The target is a DUF559 domain-containing protein from a Hyphomonadaceae bacterium.

Target sequence: MRNAKTQKFARSLRNSPTKAETILWKILRNLNIEKVKFRRQHPIPPYITDFAALEIKLIIEVDGATHSTEAELMYDQARTNFLVEKGFEIIRVWNDDIYKNLSGVLEYLASRISELKQTNKQTH

Starting nanobody, numbered sequentially along the chain: QVQLVESGGGLVQAGGSLRLSCAASGSFFSRDVMGWYRQAPGKQRELVAAINSRGNTGYADSVKGRFTISRDNAKNTVYLQMNSLKPGDTAVYYCNLLRRRPGGESAYWGQGTQVTVSS

A model of the two together, with the target as the first chain:
């Protein structure tokens, strides 16, 4: 699906994560929930995702408290619909929840990953 | 589950106007974003306009100044006022709702309404 050029660009972007993204990445990688592999800063052209588990078509986005401009509204609407139409489930996790309720975030993600893995197996 | 029903499409001459309506089966949530997409034959579906629950709007460059998105929360309805229509605006227009929840995002689509702009 991806070519070598896109893979090289994606590796370049992975070198600049936010603090909340770094915390979540460490956990996703170390906990190996249901043996699901995540990629960070994964391209699904024309977009780049924060974390993607292609096996179960799950995207996890770390979202800060930012104001929506016209450009941000249009970009986010188009991006989200594109990814959903491609069959991806998108879970947004707030920065504050990562900092202040990490156990709740992990519990929710583990439950959702397990559900998606079961569903994806049945559609194989 | 939300059902979306579009109306107001049709045939119109270039320079004319149409108003599309999208009625939702239930109330809008505070994190809902409504949008209008269009798809011409042989082309990818493109976002035309979006509006969030605070009334902030956005438009594709190709329709800016000519199209206006609005919403009526009491009627659970979103509108697209299309003025100064051009033949290039000919497409099937789809209403879209993105509903954001802690458990994920859901997208709902209407069935589409044909808009044909004759020269």

All structures here are predicted, and the binding outcomes are computed from them rather than measured.

## Trial 1: Positions 56, 59 and 96

Within the binder, the replacements Asn56Tyr, Tyr59Leu and Asn96Ser together decrease predicted affinity relative to the starting design. Originally, binder Asn96 in CDR3 hydrogen-bonds to target Gln77 and Asn81, and the backbone of binder Tyr59 to target Glu70. The variant cannot be placed reliably. Serine may be too short to keep the asparagine's bonds, but its effect is not isolated.

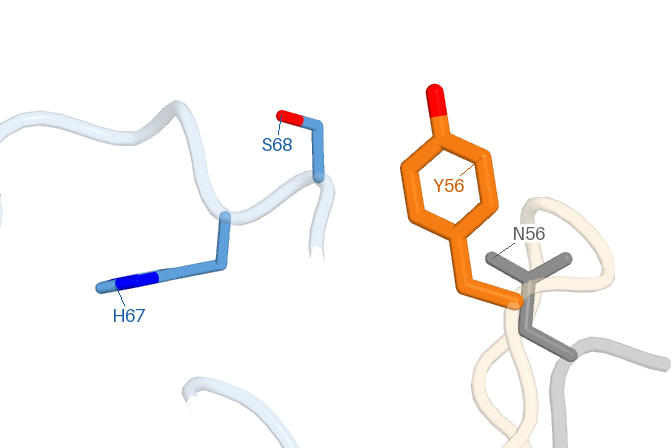
Asn56Tyr near target His67 and Ser68, with the old side chain gray, the new one orange and target residues blue. Each close-up shows one of several predicted models, with close polar atoms joined by dashes; the text goes by what most predictions agree on, which may be fewer bonds.

## Trial 2: Position 58

In the prediction, Gly58Glu seems to hurt severely. This CDR2 glycine lies just within reach of target Glu70, Leu73 and Met74. No dependable model of the new complex emerges, but a glutamate would plausibly crowd that helix and bring a like charge close to Glu70.

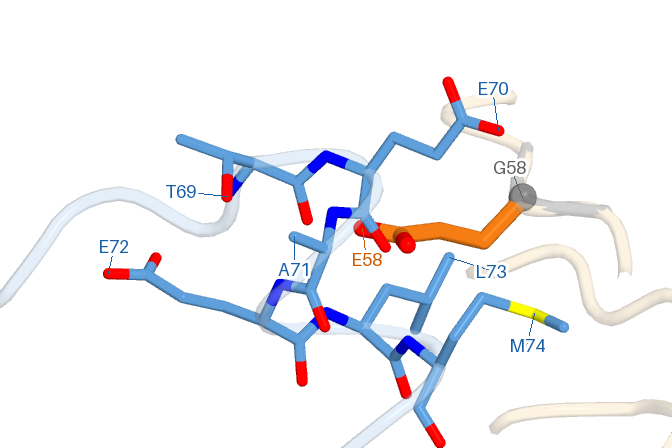
Gly58Glu, laid onto the earlier pose, beside target residues Thr69 to Met74.

## Trial 3: Position 59

Should Tyr59Lys be made, recognition of the target is expected to continue essentially unaltered. The backbone hydrogen bond to target Glu70 gives way to glancing contact with Glu70 and Met74. Elsewhere, binder Val33 loses its packing on target Leu73, while binder Ala50 packs against target Gln77 and binder Trp109 hydrogen-bonds to target Glu85. These shifts may cancel out, and the starting design remains the current lead.

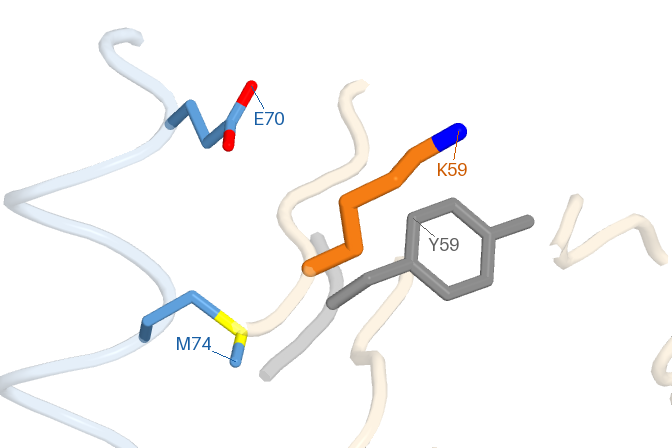
Tyr59Lys with target Glu70 and Met74.

## Trial 4: Positions 57 and 58

The variant carrying Thr57Leu and Gly58Ala is predicted to bind less strongly than the current lead. Both original residues only graze the target around Glu70 and Leu73, and their new contacts are uncertain. Together with the second trial, this suggests little room at binder position 58, although the leucine may also contribute.

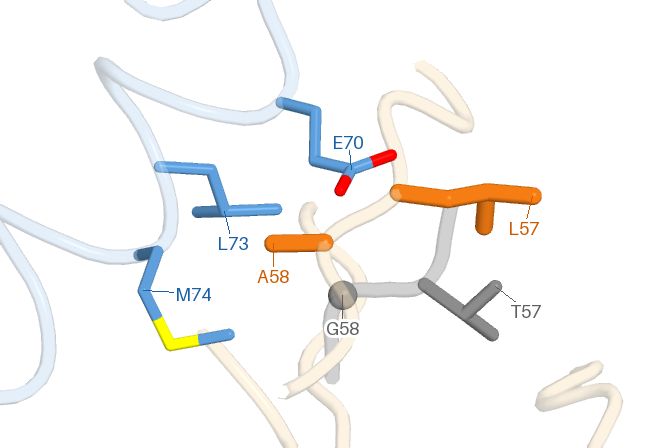
Gly58Ala and Thr57Leu with target Glu70, Leu73 and Met74.

## Trial 5: Positions 31, 35 and 107

For Arg31Glu, Gly35Asp and Ala107Gly, the computed consequence for complex formation is a large loss. In the current lead, Arg31 rests against target Trp94, Gly35 lies near target Gln77, and Ala107 skims target Asn81 and Val84. The variant has no trustworthy placement. Losing arginine's contact with the aromatic ring could be costly, as could forcing a carboxylate into a glycine's space.

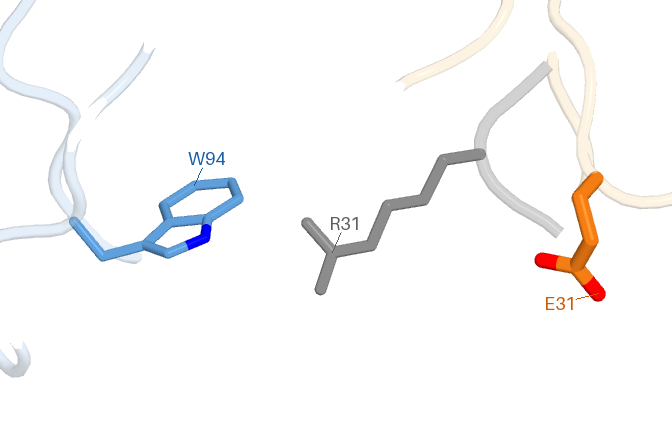
Arg31Glu, laid onto the earlier pose, with target Trp94.

## Trial 6: Position 96

Within the binder, Asn96Gln sharply decreases predicted affinity. Asparagine hydrogen-bonds to target Gln77 and Asn81, a helical turn apart, whereas the glutamine variant finds no convincing binding mode. Because the amide is retained and only a methylene is added, the site appears sensitive to side-chain length.

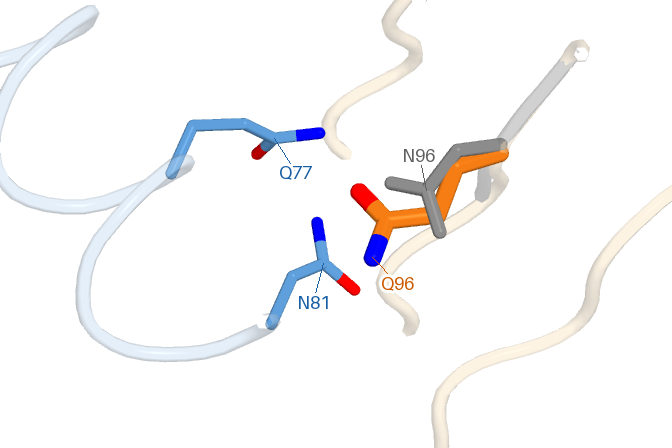
Asn96Gln, laid onto the earlier pose, with target Gln77 and Asn81.

## Trial 7: Position 103

Gly103Ser seems to do almost nothing to modelled binding. The CDR3 backbone keeps its hydrogen bond to target Tyr108 and adds one to target Arg112. A small side chain apparently fits, but the extra bond brings no evident advantage, and glycine is retained.

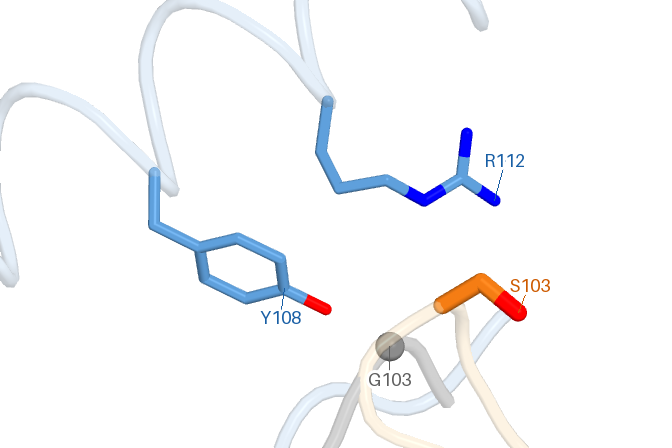
Gly103Ser with target Tyr108 and Arg112.

## Trial 8: Positions 31, 98 and 102

Should Arg31Leu, Leu98His and Pro102Ala be made, recognition is predicted to deteriorate. Binder Leu98 normally nestles against target Gln77, Thr80 and Asn81, binder Arg31 meets target Trp94, and binder Pro102 makes only marginal contact. With the variant's placement unresolved, a poorly fitting histidine, a lost arginine contact and a looser CDR3 all remain possible causes.

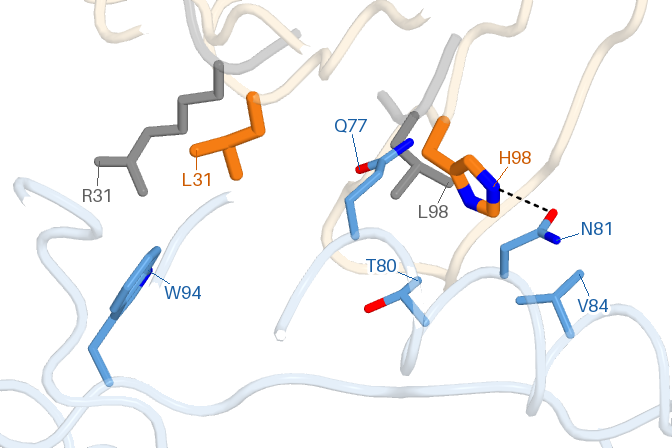
Leu98His and Arg31Leu with target Gln77, Thr80, Asn81, Val84 and Trp94.

## Trial 9: Positions 34 and 56

The variant with Met34Leu and Asn56Lys is computed to bind about as strongly as the current lead. Leucine, like methionine, scarcely reaches target Gln77. Lysine packs against target Thr69, where asparagine only brushed target Ser68 and Leu73. This added contact yields no net benefit here, and neither replacement is kept.

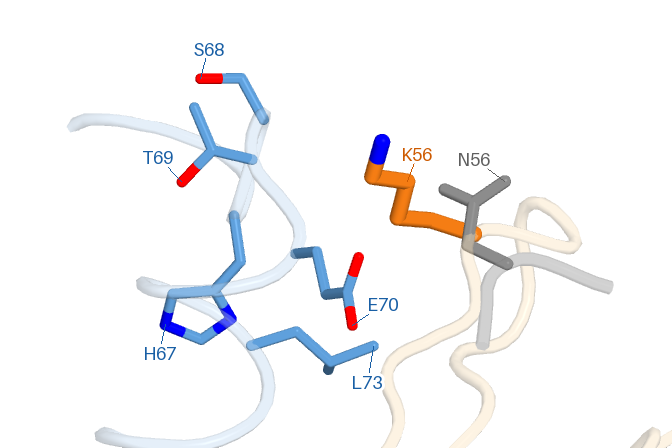
Asn56Lys with target His67 to Glu70 and Leu73.

## Trial 10: Position 34

For Met34Ser, the predicted consequence for complex formation is a gain, and the variant becomes the current lead. This CDR1 residue has only slight contact with target Gln77 before and after, so its contacts do not explain the result. The position usually faces a nanobody's core, and an indirect effect on the neighbouring loops is possible.

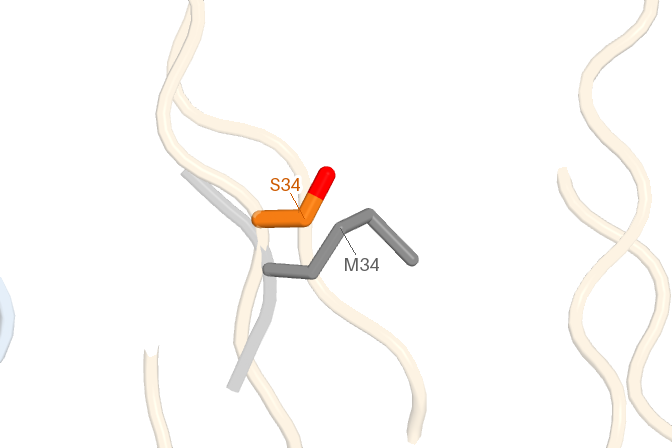
Met34Ser, with no target residue close enough to be drawn.

## Trial 11: Positions 33, 103 and 105

Within the binder, Val33Tyr, Gly103Arg and Glu105Leu together greatly decrease predicted affinity. The current lead holds target Arg92 through a backbone-to-backbone hydrogen bond from Gly103 and a salt bridge from Glu105, while its Val33 lightly meets target Leu73 and Gln77. The new complex cannot be modelled with confidence. Removing the acid and adding an arginine near target Arg92 and Arg112 could create repulsion, and tyrosine may crowd the helix.

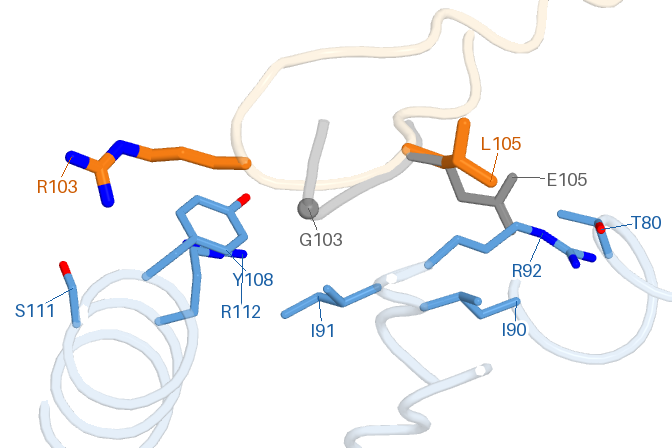
Glu105Leu and Gly103Arg, laid onto the earlier pose, with target residues including Ile90, Arg92, Tyr108 and Arg112.

## Trial 12: Position 103

Gly103Glu seems to hurt predicted binding. The residue keeps its backbone hydrogen bond to target Tyr108 and gains one to target Arg112, but no longer pairs with the backbone of target Arg92. New packing of binder Leu98 against target Asn81 does not compensate. Since serine is tolerated, glutamate's size or charge is a likelier cause than a strict need for glycine.

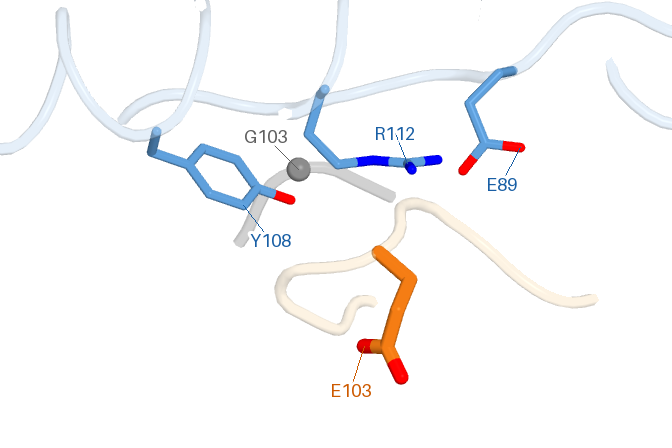
Gly103Glu, with the old binder laid onto the new pose, near target Glu89, Tyr108 and Arg112.

## Trial 13: Position 33

Should Val33Ile be made, recognition is expected to deteriorate. Isoleucine packs against target Leu73 and Gln77, which valine only grazes, and binder Arg100 gains a hydrogen bond to target Thr80. These added contacts leave the decline unexplained, and show that a fuller interface need not fare better.

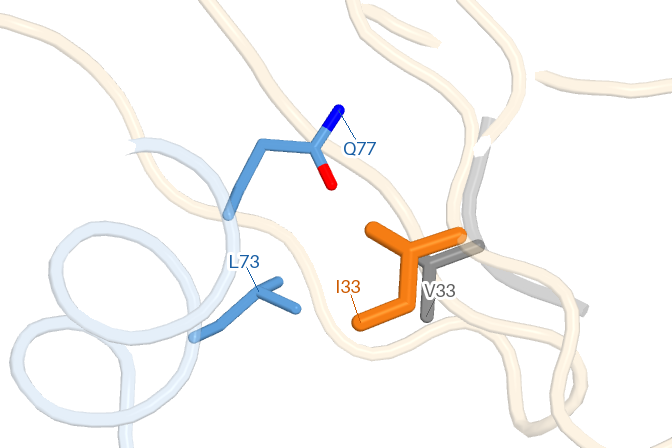
Val33Ile with target Leu73 and Gln77.

## Trial 14: Positions 34 and 105

The variant combining Ser34Gln and Glu105Tyr is predicted to bind more strongly than the current lead, and both replacements are carried forward. Tyrosine trades the salt bridge with target Arg92 for a hydrogen bond, keeps the packing against target Ile90 and Arg92, and extends it to target Thr80. Binder Gln34 remains marginal to target Gln77.

Meanwhile, binder Arg31 leaves target Trp94, and binder Arg100 loses both its salt bridge to target Asp76 and its proximity to the like-charged target Arg92. A broad ring with a polar tip plausibly suits this junction of helix and strand, but position 34 has mattered on its own and may share the credit.

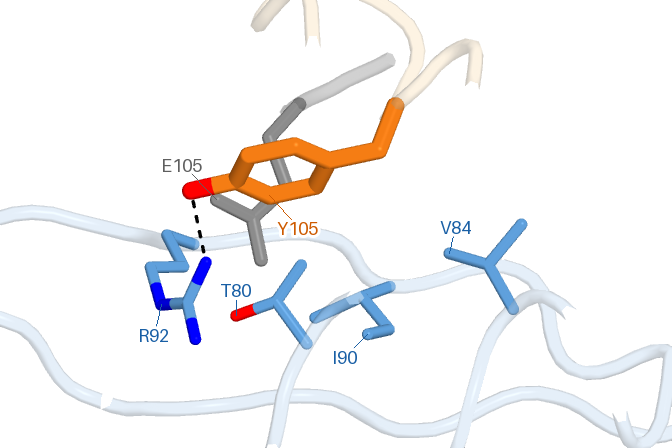
Glu105Tyr with target Thr80, Val84, Ile90 and Arg92.

## Trial 15: Positions 33, 56 and 59

For Val33Glu, Asn56Lys and Tyr59Ser, the computed consequence is a gain in binding, and all three enter the current lead. Where asparagine hardly reached target Leu73, the longer lysine lies along target Ser68, Thr69 and Leu73 and hydrogen-bonds to the Ser68 backbone. Binder position 33 gives up its packing against target Gln77, and position 59 its backbone bond to target Glu70.

Target Gln77 now hydrogen-bonds to the backbone of binder Gln34 instead of to binder Asn96, and target Leu73 meets binder Asn52 instead of Ala50. The lysine is an attractive explanation, yet it brought no gain alongside Met34Leu, so any benefit may depend on the accompanying residues.

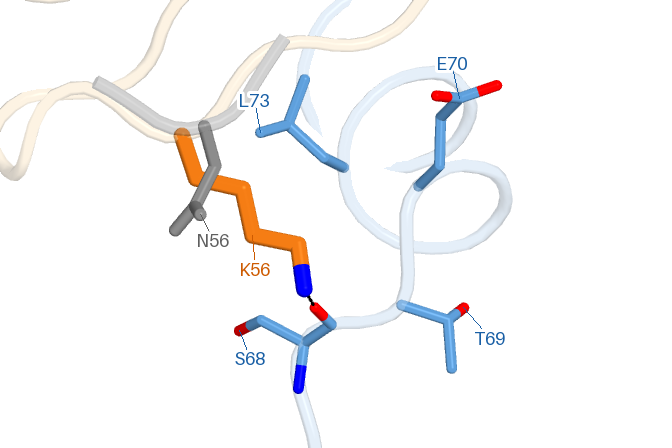
Asn56Lys with target Ser68, Thr69, Glu70 and Leu73.

## Trial 16: Positions 103 and 105

Within the binder, Gly103Tyr and Tyr105Asp together decrease predicted affinity. Binder Tyr103 packs against target Tyr108 but loses the backbone bond to target Arg112. Binder Asp105 forms a salt bridge with target Arg92 and a backbone bond with target Ile90, but no longer packs against either.

Among other shifts, binder Arg100 regains its salt bridge to target Asp76, which binder Glu33 also approaches with a like charge. Binder Arg101 loses its salt bridge to target Glu89, and binder Leu98 its packing on target Asn81. The new polar contacts may not repay these losses, though neither replacement can be blamed alone.

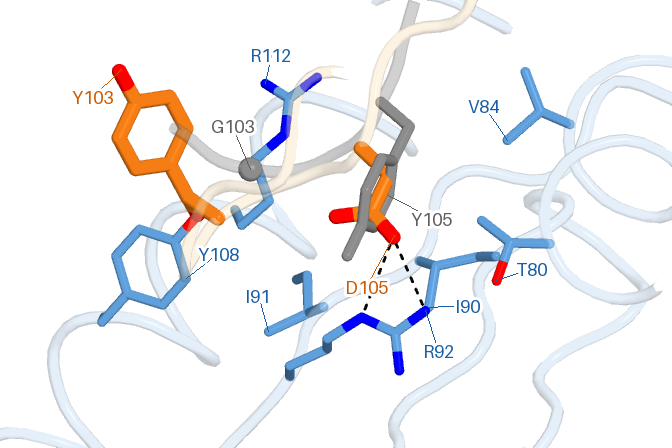
Gly103Tyr and Tyr105Asp with target residues including Thr80, Ile90, Arg92, Tyr108 and Arg112.

## The resulting design

The best design is that of trial 15, which differs from the start by Val33Glu, Met34Gln, Asn56Lys, Tyr59Ser and Glu105Tyr. Its predicted binding is far better than that of the starting nanobody, and its interface is modelled with moderate confidence.

Final sequence: QVQLVESGGGLVQAGGSLRLSCAASGSFFSRDEQGWYRQAPGKQRELVAAINSRGKTGSADSVKGRFTISRDNAKNTVYLQMNSLKPGDTAVYYCNLLRRRPGGYSAYWGQGTQVTVSS

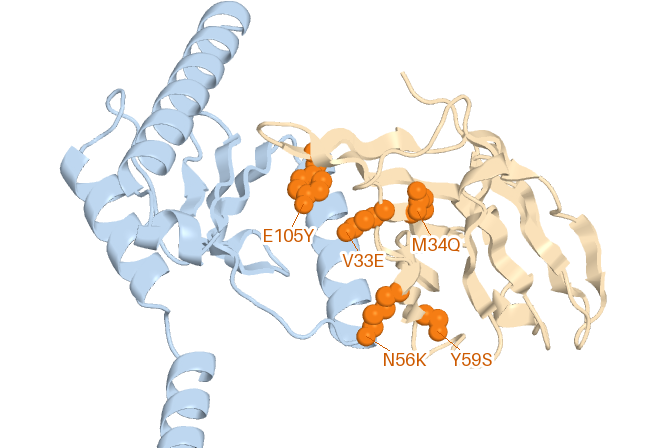
The final complex, with the target pale blue, the binder pale orange and side chains that differ from the start as orange spheres.

The predictions favor a binder that covers the target helix from Glu70 to Glu85 and reaches the adjacent strand. At the centre, binder Tyr37 and Asn96 hydrogen-bond to target Asn81, with Leu47 and Leu98 of the binder providing aliphatic packing. At either end, the basic binder residues Lys64 and Arg45 pair with target Glu70 and Glu85, respectively. Of these binder positions, only 96 is tested alone, and it prefers asparagine to glutamine.

On the flanks, the favored combinations place a tyrosine at binder position 105, against target Thr80, Ile90 and Arg92, and a lysine at position 56, along the target loop at Ser68 and Thr69. A neutral polar residue is favored at binder position 34, for reasons the contacts leave unclear. The predictions also favor keeping glycine at binder position 58 and a small residue at 103, and avoiding glutamate at either, as well as larger hydrophobic side chains at position 33.